# Sequence edits in a minibinder against a DUF6686 family protein

The target is a DUF6686 family protein from uncultured *Roseivirga* sp., and the binder is an 82-residue minibinder.

Target sequence: MGDLHQLTILAESNSLQISKCSCCSRYNLNYRNLFVDFSKKEFRLFQKMLESLKPLNYTVSHPEGFKAVIGNAKSNYHMAFTATEVQHILIKINQALILESAFDLLSGNDSQL

Starting binder sequence, the first template: NNLSLNVIKELKRLLAEGDEDGEPIEYTEDEAEEAAELLQLILEKYPGKKFSRRRLRRLAKVLIKIARDREAFEDFKRFLNQ

Co-folded model of the target and the binder:
Amino acid sequence: MGDLHQLTILAESNSLQISKCSCCSRYNLNYRNLFVDFSKKEFRLFQKMLESLKPLNYTVSHPEGFKAVIGNAKSNYHMAFTATEVQHILIKINQALILESAFDLLSGNDSQL
Amino acid sequence: NNLSLNVIKELKRLLAEGDEDGEPIEYTEDEAEEAAELLQLILEKYPGKKFSRRRLRRLAKVLIKIARDREAFEDFKRFLNQ
């Protein structure tokens, strides 16, 4: 543990971990083959994007089931998730945000008493 | 678990006061009891730490949200007990 970038785990399951770097405040989503870093704004945008998915967005056939493709049309990368995966990720994002709020409230010494 | 009645009463008072960021949160008695348990553990873990009243009100609200989520509750309680 000599690394300057220390990660606080905010939520996890067998296949998913959401963490936050204490020094740069970036979020990490580690899910199956995905390892994605987000700013706070990008993380909330990702959450909103997933929340906006409707049944008709799951159009890409895959052995695991139909997937919704998300991401910027200009990117050469896109993420694809089944509805079950989206639900699981959203549950964990919500848990991560709640736990982050608690840690933030415990960590500060508020000089504006 | 020897949860102090004073901690439960203080938690409920903090929740009734509300905070600047929103309206008072609705909660069940079970949620208040679990949130109070967490608050007691916080005060025991950080006995010399001073929390402003504003921060305590915000904390009380977050503790109710944690009490609603079984995994968040267990994870946070585990953190507080280390």

Structures and binding effects alike come from a prediction model; none is a laboratory measurement.

## K49S, F76V, F79L

In the template, the binder's loop residue Lys49 hydrogen-bonds to the backbone of target Leu106 and Gly108 and lies against Leu106. On helix 4, Phe76 sits among target Leu99, Ala102, Phe103 and Leu106, while Phe79 meets Phe103. The variant shortens all three side chains.

The combination is predicted to be strongly deleterious, and the template is unchanged. The model finds no reliable placement for this binder, so no new contacts can be read. Losing two aromatic rings from a greasy surface probably contributes, though the edits cannot be separated.

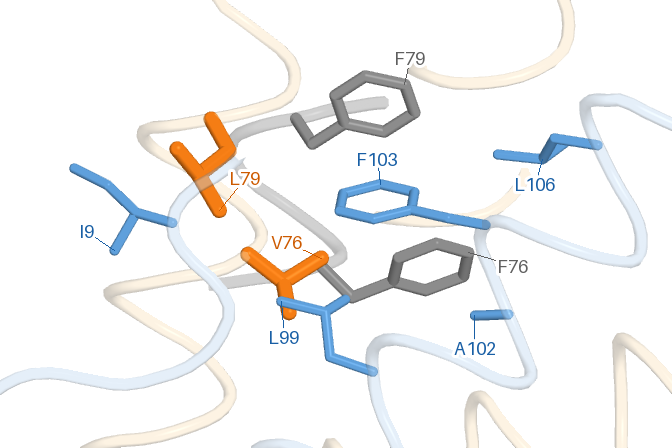
Close-up of F76V and F79L, with the old side chains gray, the new ones orange and target residues Ile9, Leu99, Ala102, Phe103 and Leu106 blue. The close-ups each come from a single predicted structure, whose polar contacts are dashed; the description keeps to bonds found in a majority of the models.

## K49R, E71Q, F79I

Lys49 and Phe79 start with the contacts described above. Glu71, on binder helix 4, forms a salt bridge with target Lys92 and a hydrogen bond to Gln95. K49R keeps a positive charge, E71Q removes a negative one, and F79I replaces an aromatic ring with a branched aliphatic chain.

The predicted effect is negative, and the template stays. Arg49 bonds only to the backbone of target Leu106, Gln71 has just loose contact with Lys92 and Gln95, and Ile79 meets Phe103. Binder Arg78 gains a salt bridge to target Glu12, but Tyr46 and Val62 lose packing on Leu106 and Leu105. A likely factor is the neutral Gln71, which cannot pair with Lys92's charge.

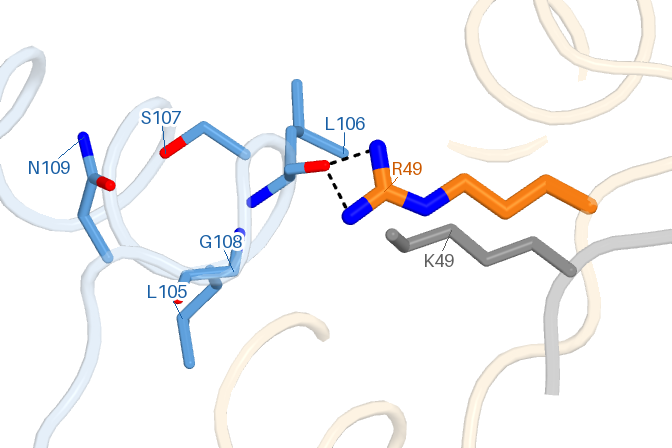
Close-up of K49R beside target residues Leu105, Leu106, Ser107, Gly108 and Asn109.

## F51Y, D69E, F76I

Phe51, in a binder loop, packs on target Leu106. Asp69, in the loop before helix 4, hydrogen-bonds to and packs on Gln95. Phe76 has its four-residue hydrophobic setting. The edits add a hydroxyl at 51, lengthen the acid at 69 and remove the ring at 76.

This variant is much less likely to bind, by the model, and is not carried forward. Its pose is too uncertain to reveal what replaces the old contacts. Isoleucine may fill the space left by Phe76 poorly, but the other two edits could matter as much.

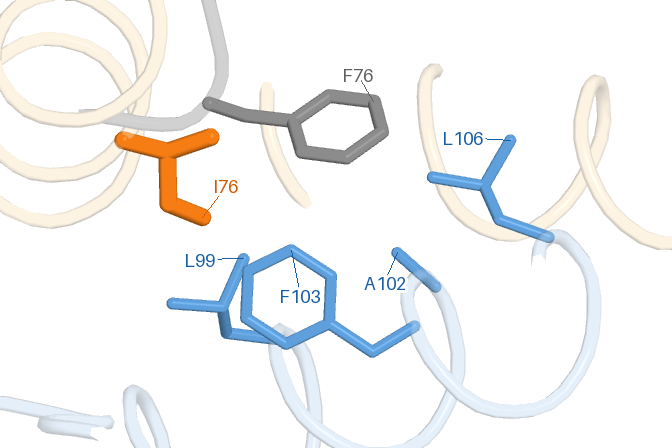
Close-up of F76I with target residues Leu99, Ala102, Phe103 and Leu106.

## I42V, L59M

Ile42 on binder helix 2 packs on target Leu106, and Leu59 on helix 3 packs on Leu105. Both edits exchange one hydrophobic side chain for another: valine is slightly smaller, methionine more flexible.

The pair is predicted to be essentially neutral, so the template remains as it was. Val42 keeps the contact with target Leu106, and Met59 touches Leu106 as well as Leu105. Retained hydrophobic character is the probable reason for so little change.

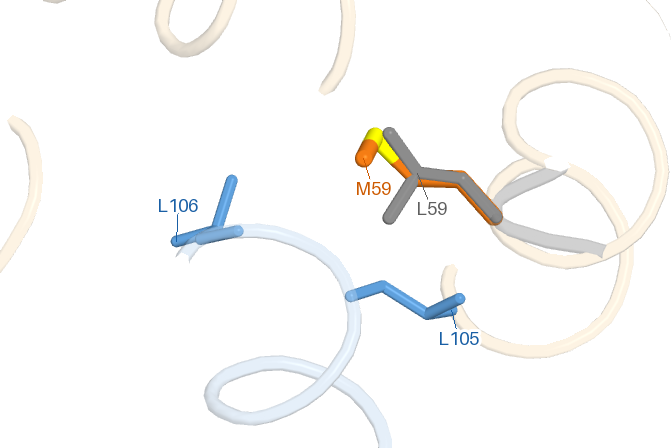
Close-up of L59M against target residues Leu105 and Leu106.

## E33R, L59I

Glu33 lies on binder helix 2 without a steady target contact; E33R reverses its charge. Leu59 again starts against target Leu105, and L59I changes only the shape of its aliphatic side chain.

By the model, this variant is about as likely to bind as the template, which is kept. Arg33 also makes no steady contact, and Ile59 packs on target Leu105. The likely explanation is simple: one edit lies away from the contacts, and the other preserves a greasy one.

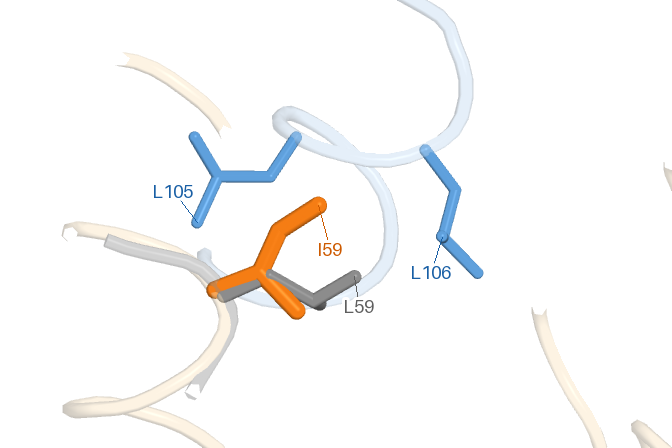
Close-up of L59I with target residues Leu105 and Leu106.

## R55W, V62T, F79A

Arg55 on binder helix 3 packs on target Leu105, Gly108 and Asp110 and hydrogen-bonds to the backbone of Gly108. Val62, on the same helix, packs on Ser101, Ala102 and Leu105. Phe79 covers Phe103. The edits bring in a bulky neutral ring, a polar hydroxyl and a much smaller side chain, respectively.

The predicted effect is strongly negative, leaving the template in place. No trustworthy contacts emerge for the new residues. Alanine has too little bulk to replace a phenylalanine fully, which may contribute, but three simultaneous edits leave the cause open.

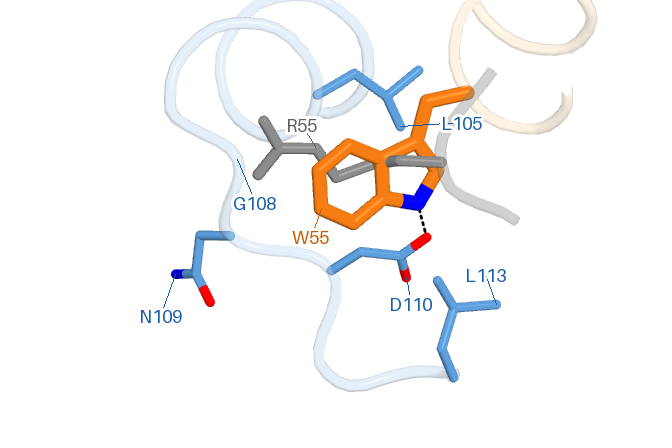
Close-up of R55W near target residues Leu105, Gly108, Asn109, Asp110 and Leu113.

## R55Y, F79W

The same Arg55 and Phe79 contacts are at stake here. R55Y trades a long, charged side chain for an aromatic one, whereas F79W enlarges an existing aromatic group.

Binding is again predicted to suffer heavily, and the template does not change. The model cannot settle the binder's position, so the fate of each contact is unknown. Tyrosine lacks arginine's positive charge, a plausible handicap near target Asp110, though the larger ring at 79 may also be at fault.

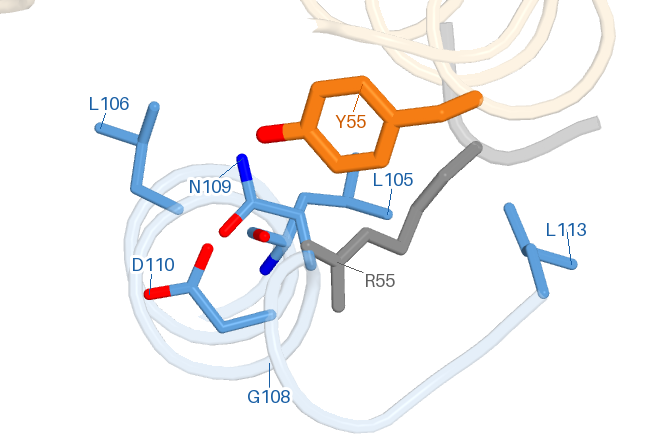
Close-up of R55Y near target residues Leu105, Leu106, Gly108, Asn109, Asp110 and Leu113.

## E20A, D69N, E71D

Glu20 is a binder loop residue with no steady target contact. Asp69 bonds to and packs on target Gln95; Glu71 bridges to Lys92 and hydrogen-bonds to Gln95. E20A and D69N each remove a negative charge, while E71D keeps the charge on a shorter side chain.

This variant is predicted to be beneficial, and all three edits enter the new template. Asp71 retains the salt bridge with target Lys92. Asn69 has only loose contact with Gln95 and Ile98, but binder Asp75 gains a hydrogen bond to Gln95 and Ala72 packs on Leu99. Keeping an acid opposite Lys92 probably helps; which edit brings the gain is unresolved.

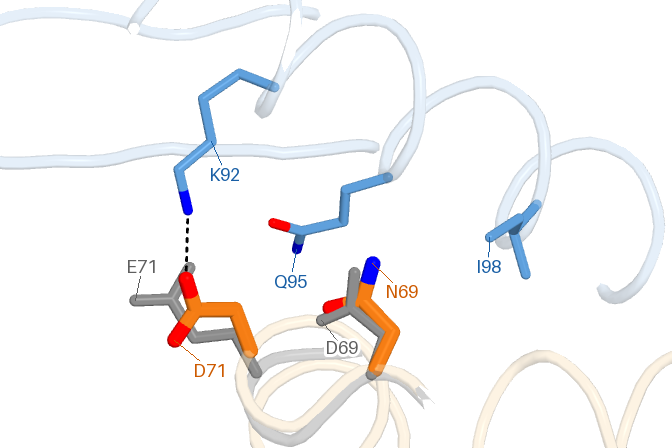
Close-up of E71D and D69N with target residues Lys92, Gln95 and Ile98.

## D30K, K61R, F76L

Asp30 on binder helix 2 and Lys61 on helix 3 have no steady target contacts. Phe76 packs on target Leu99, Ala102, Phe103 and Leu106. The edits reverse a charge, preserve a charge and replace an aromatic ring with leucine.

The model predicts a deleterious effect, so the template is retained. Leu76 reaches only target Leu99. Binder Leu59 gains contact with Leu106, while Ile66 and Ala72 lose theirs with Leu99. Since Lys30 and Arg61 also lack steady contacts, the lost aromatic surface at 76 is the likeliest cause, not a proven one.

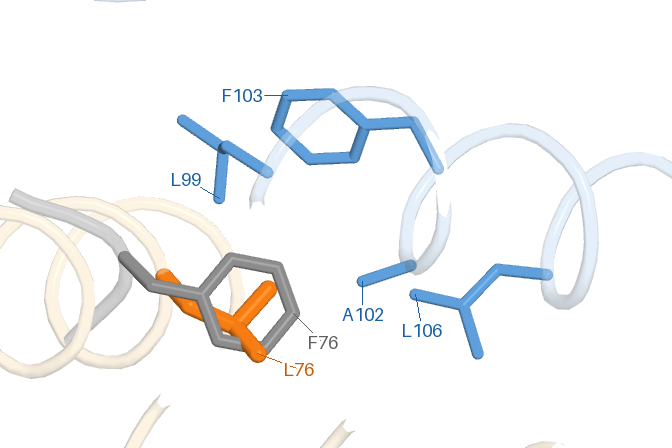
Close-up of F76L with target residues Leu99, Ala102, Phe103 and Leu106.

## Y46E, K65R, F76Y

Tyr46, in a binder loop, packs on target Leu106. Lys65 on helix 3 has slight contact with Ile98, and Phe76 occupies its usual hydrophobic surroundings. Y46E introduces a negative charge, K65R keeps a positive one, and F76Y adds a hydroxyl to the ring.

The predicted effect is strongly negative; the template stays. Glu46 has no steady target contact, and neighbouring Lys49 loses its packing on Leu106. Arg65 packs on Ile98, while Tyr76 retains all four contacts of the phenylalanine. The contacts therefore point towards Y46E, since a charged side chain suits greasy Leu106 poorly.

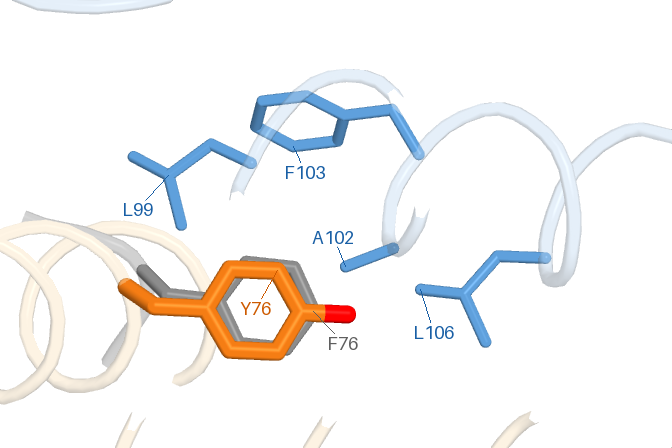
Close-up of F76Y with target residues Leu99, Ala102, Phe103 and Leu106.

## R55I, K65Q, F76L

In this template, Arg55 packs on target Leu105, Gly108 and Asp110 and also forms a salt bridge with Asp110. Lys65 lightly meets Ile98, and Phe76 has its four neighbours. R55I and K65Q remove positive charges; F76L removes the ring.

This combination is less likely to bind, by the model, and is set aside. Ile55 packs on target Leu105 and Gly108 without the salt bridge, Gln65 remains in slight contact, and Leu76 meets only Leu99. Asn69 gains packing on Gln95, but Lys49 loses contacts with Leu106 and Gly108, as does Ser52 with Asp110. Lost charge pairing at 55 may add to the lost ring at 76.

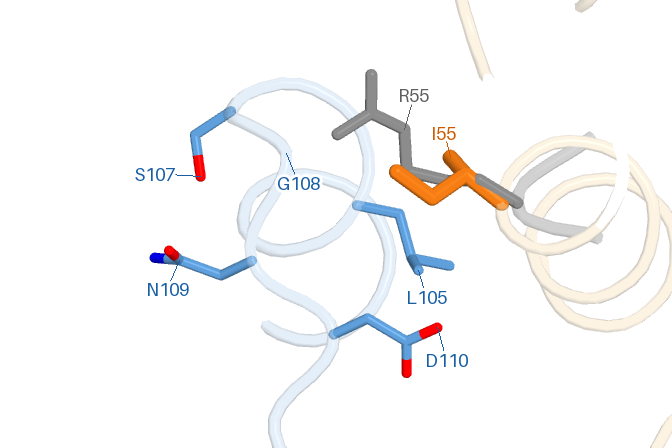
Close-up of R55I near target residues Leu105, Ser107, Gly108, Asn109 and Asp110.

## I42D, F51H, R55K

Ile42 and Phe51 both pack on target Leu106 from the binder side, while Arg55 packs nearby and bridges to Asp110. I42D and F51H make two hydrophobic positions polar; R55K preserves the positive charge.

The variant is predicted to be strongly deleterious, and the template holds. Asp42 and His51 have only faint contact with target Leu106. Lys55 packs on Leu105 and bonds to the backbone of Leu105 and Gly108, but lacks the salt bridge. Polar groups facing Leu106 offer a reasonable explanation, with the share of each edit unknown.

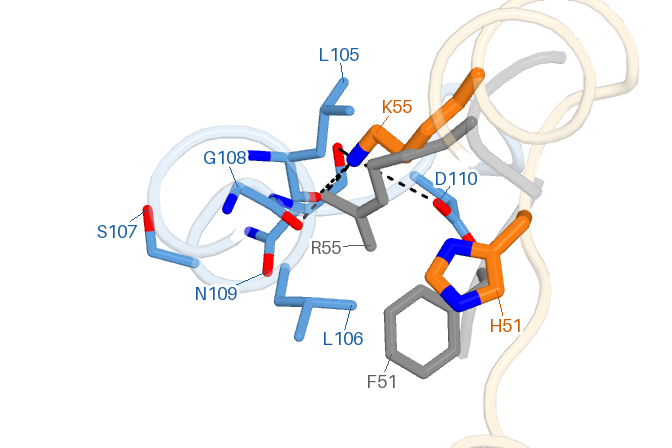
Close-up of R55K and F51H near target residues Leu105, Leu106, Ser107, Gly108, Asn109 and Asp110.

## Y46W, D71Q

Tyr46 packs on target Leu106, and Asp71 carries the salt bridge to Lys92. Y46W substitutes a larger aromatic group; D71Q substitutes a neutral amide for the acid.

A negative effect is predicted, and neither edit is adopted. Trp46 packs on target Leu106 just as tyrosine does, but Gln71 only grazes Lys92 and Gln95. Loss of the negative charge is the more visible reason, although a contribution from the bulkier ring cannot be excluded.

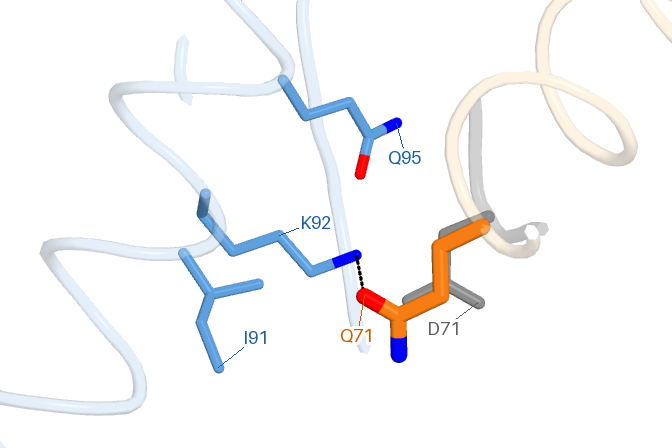
Close-up of D71Q with target residues Ile91, Lys92 and Gln95.

## A72V, F76L

Ala72, on binder helix 4, packs on target Leu99 close to the broader hydrophobic contacts of Phe76. A72V adds bulk, while F76L removes an aromatic ring.

The net prediction is neutral, with no change of template. Val72 packs on both target Gln95 and Leu99; Leu76 touches Leu99 alone. Asn69 gains packing on Gln95, but Asp75 loses its hydrogen bond there and Ile66 its packing on Leu99. Extra hydrophobic surface at 72 may offset the loss at 76.

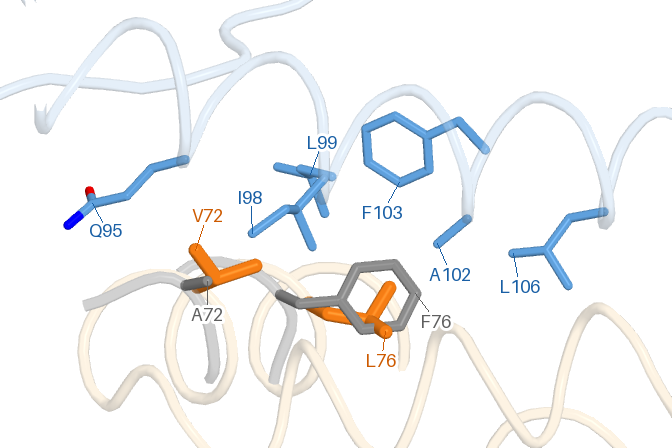
Close-up of F76L and A72V with target residues Gln95, Ile98, Leu99, Ala102, Phe103 and Leu106.

## A72V, D75R

Ala72 starts against target Leu99, and Asp75, also on binder helix 4, hydrogen-bonds to Gln95. A72V enlarges a hydrophobic side chain; D75R replaces a negative charge with a long, positively charged one.

The pair is predicted to be beneficial, and both edits join the template. Val72 packs on target Gln95 and Leu99. Arg75 forms a salt bridge with Glu12 and packs on Ile9, Glu12 and Leu99. Asn69 now bonds to and packs on Gln95, though Ile66 loses contact with Leu99. Opposite charges at binder 75 and target Glu12 probably favor the change, without excluding help from Val72.

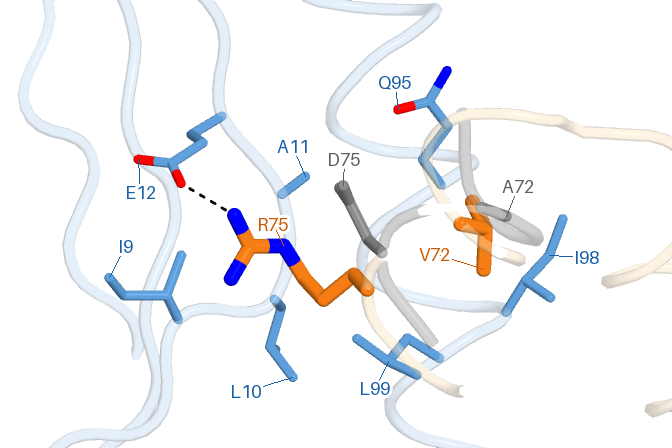
Close-up of D75R and A72V with target residues Ile9, Leu10, Ala11, Glu12, Gln95, Ile98 and Leu99.

## S52V, I66H

Ser52, in a binder loop, has no steady target contact in this template. Ile66 on helix 3 lightly meets target Ile98 and Ala102. S52V makes the loop residue hydrophobic, while I66H puts a polar ring on the helix.

The model predicts a strongly deleterious effect, and the template is kept. Yet contacts increase: Val52 packs on target Asp110 and bonds to it through its own backbone, while His66 packs on Ile98 and Leu99 and bonds to the backbone of Ile98. The contacts do not explain the result; a polar ring in greasy surroundings is one possible cost.

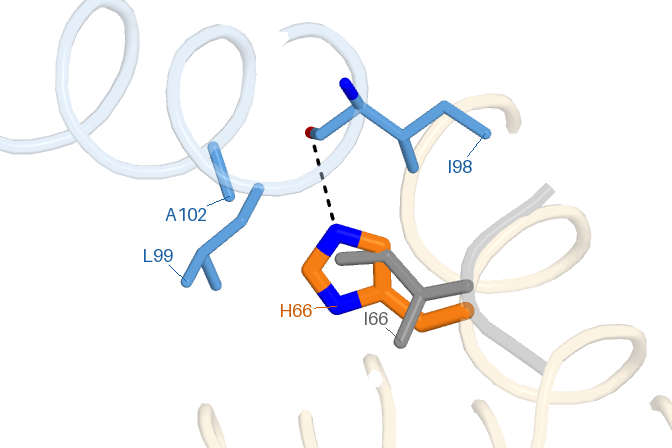
Close-up of I66H with target residues Ile98, Leu99 and Ala102.

## R55N, R58H, R75F

Arg55 and Arg58, both on binder helix 3, pack on target Leu105 in the current template. Arg75 packs on Ile9, Glu12 and Leu99 and bridges to Glu12. The edits shorten position 55, place a ring at 58 and exchange charge for an aromatic group at 75.

Binding is predicted to be weaker, so the template is unchanged. Asn55 and His58 both pack on target Leu105. Phe75 meets Ile9 and Leu99 but cannot form the salt bridge with Glu12, a likely part of the loss, though all three edits arrive together.

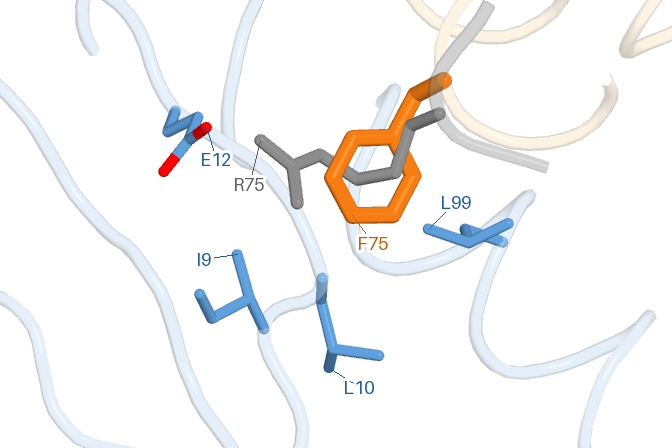
Close-up of R75F with target residues Ile9, Leu10, Glu12 and Leu99.

## Final design

The best design overall is the last template, carrying E20A, D69N, E71D, A72V and D75R. It is predicted to be far better than the starting binder, with a confidently modelled interface.

Final binder sequence: NNLSLNVIKELKRLLAEGDADGEPIEYTEDEAEEAAELLQLILEKYPGKKFSRRRLRRLAKVLIKIARNRDVFERFKRFLNQ

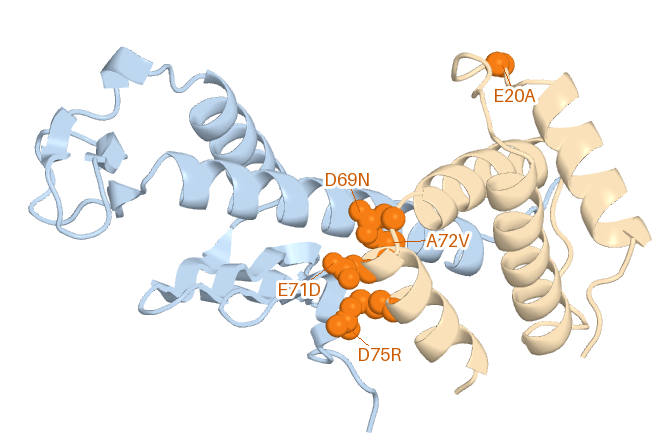
The whole final complex, with the target pale blue, the binder pale orange and the side chains that differ from the start shown as orange spheres.

## What this target wants from a binder

The predictions favor a hydrophobic core flanked by matched charges. Ile42, Tyr46 and Phe51 of the binder cover target Leu106, where greasy or aromatic side chains fit; variants with acids at 42 or 46 fare badly. Position 59 needs hydrophobic character but appears tolerant of its exact shape.

Phe76 is the safest choice beside target Leu99, Ala102, Phe103 and Leu106. Leucine there appears in two worse variants and one neutral one, the latter with A72V. Phe79 also merits keeping, since no variant replacing it does well, though it never changes alone.

On the charged side, an acid at 71 suits target Lys92, and arginine at 75 suits Glu12. Valine at 72 supplies useful hydrophobic contact, and asparagine at 69 can engage Gln95. Arg55 is best left alone: every variant changing it is predicted to be worse, always with other edits present. Lys49 likewise has no successful replacement.

The main things to avoid are charge facing Leu106, neutral side chains opposite Lys92 or Glu12, and lost aromatic surface near Phe103. The I66H variant adds a caution: more contacts do not guarantee a better prediction.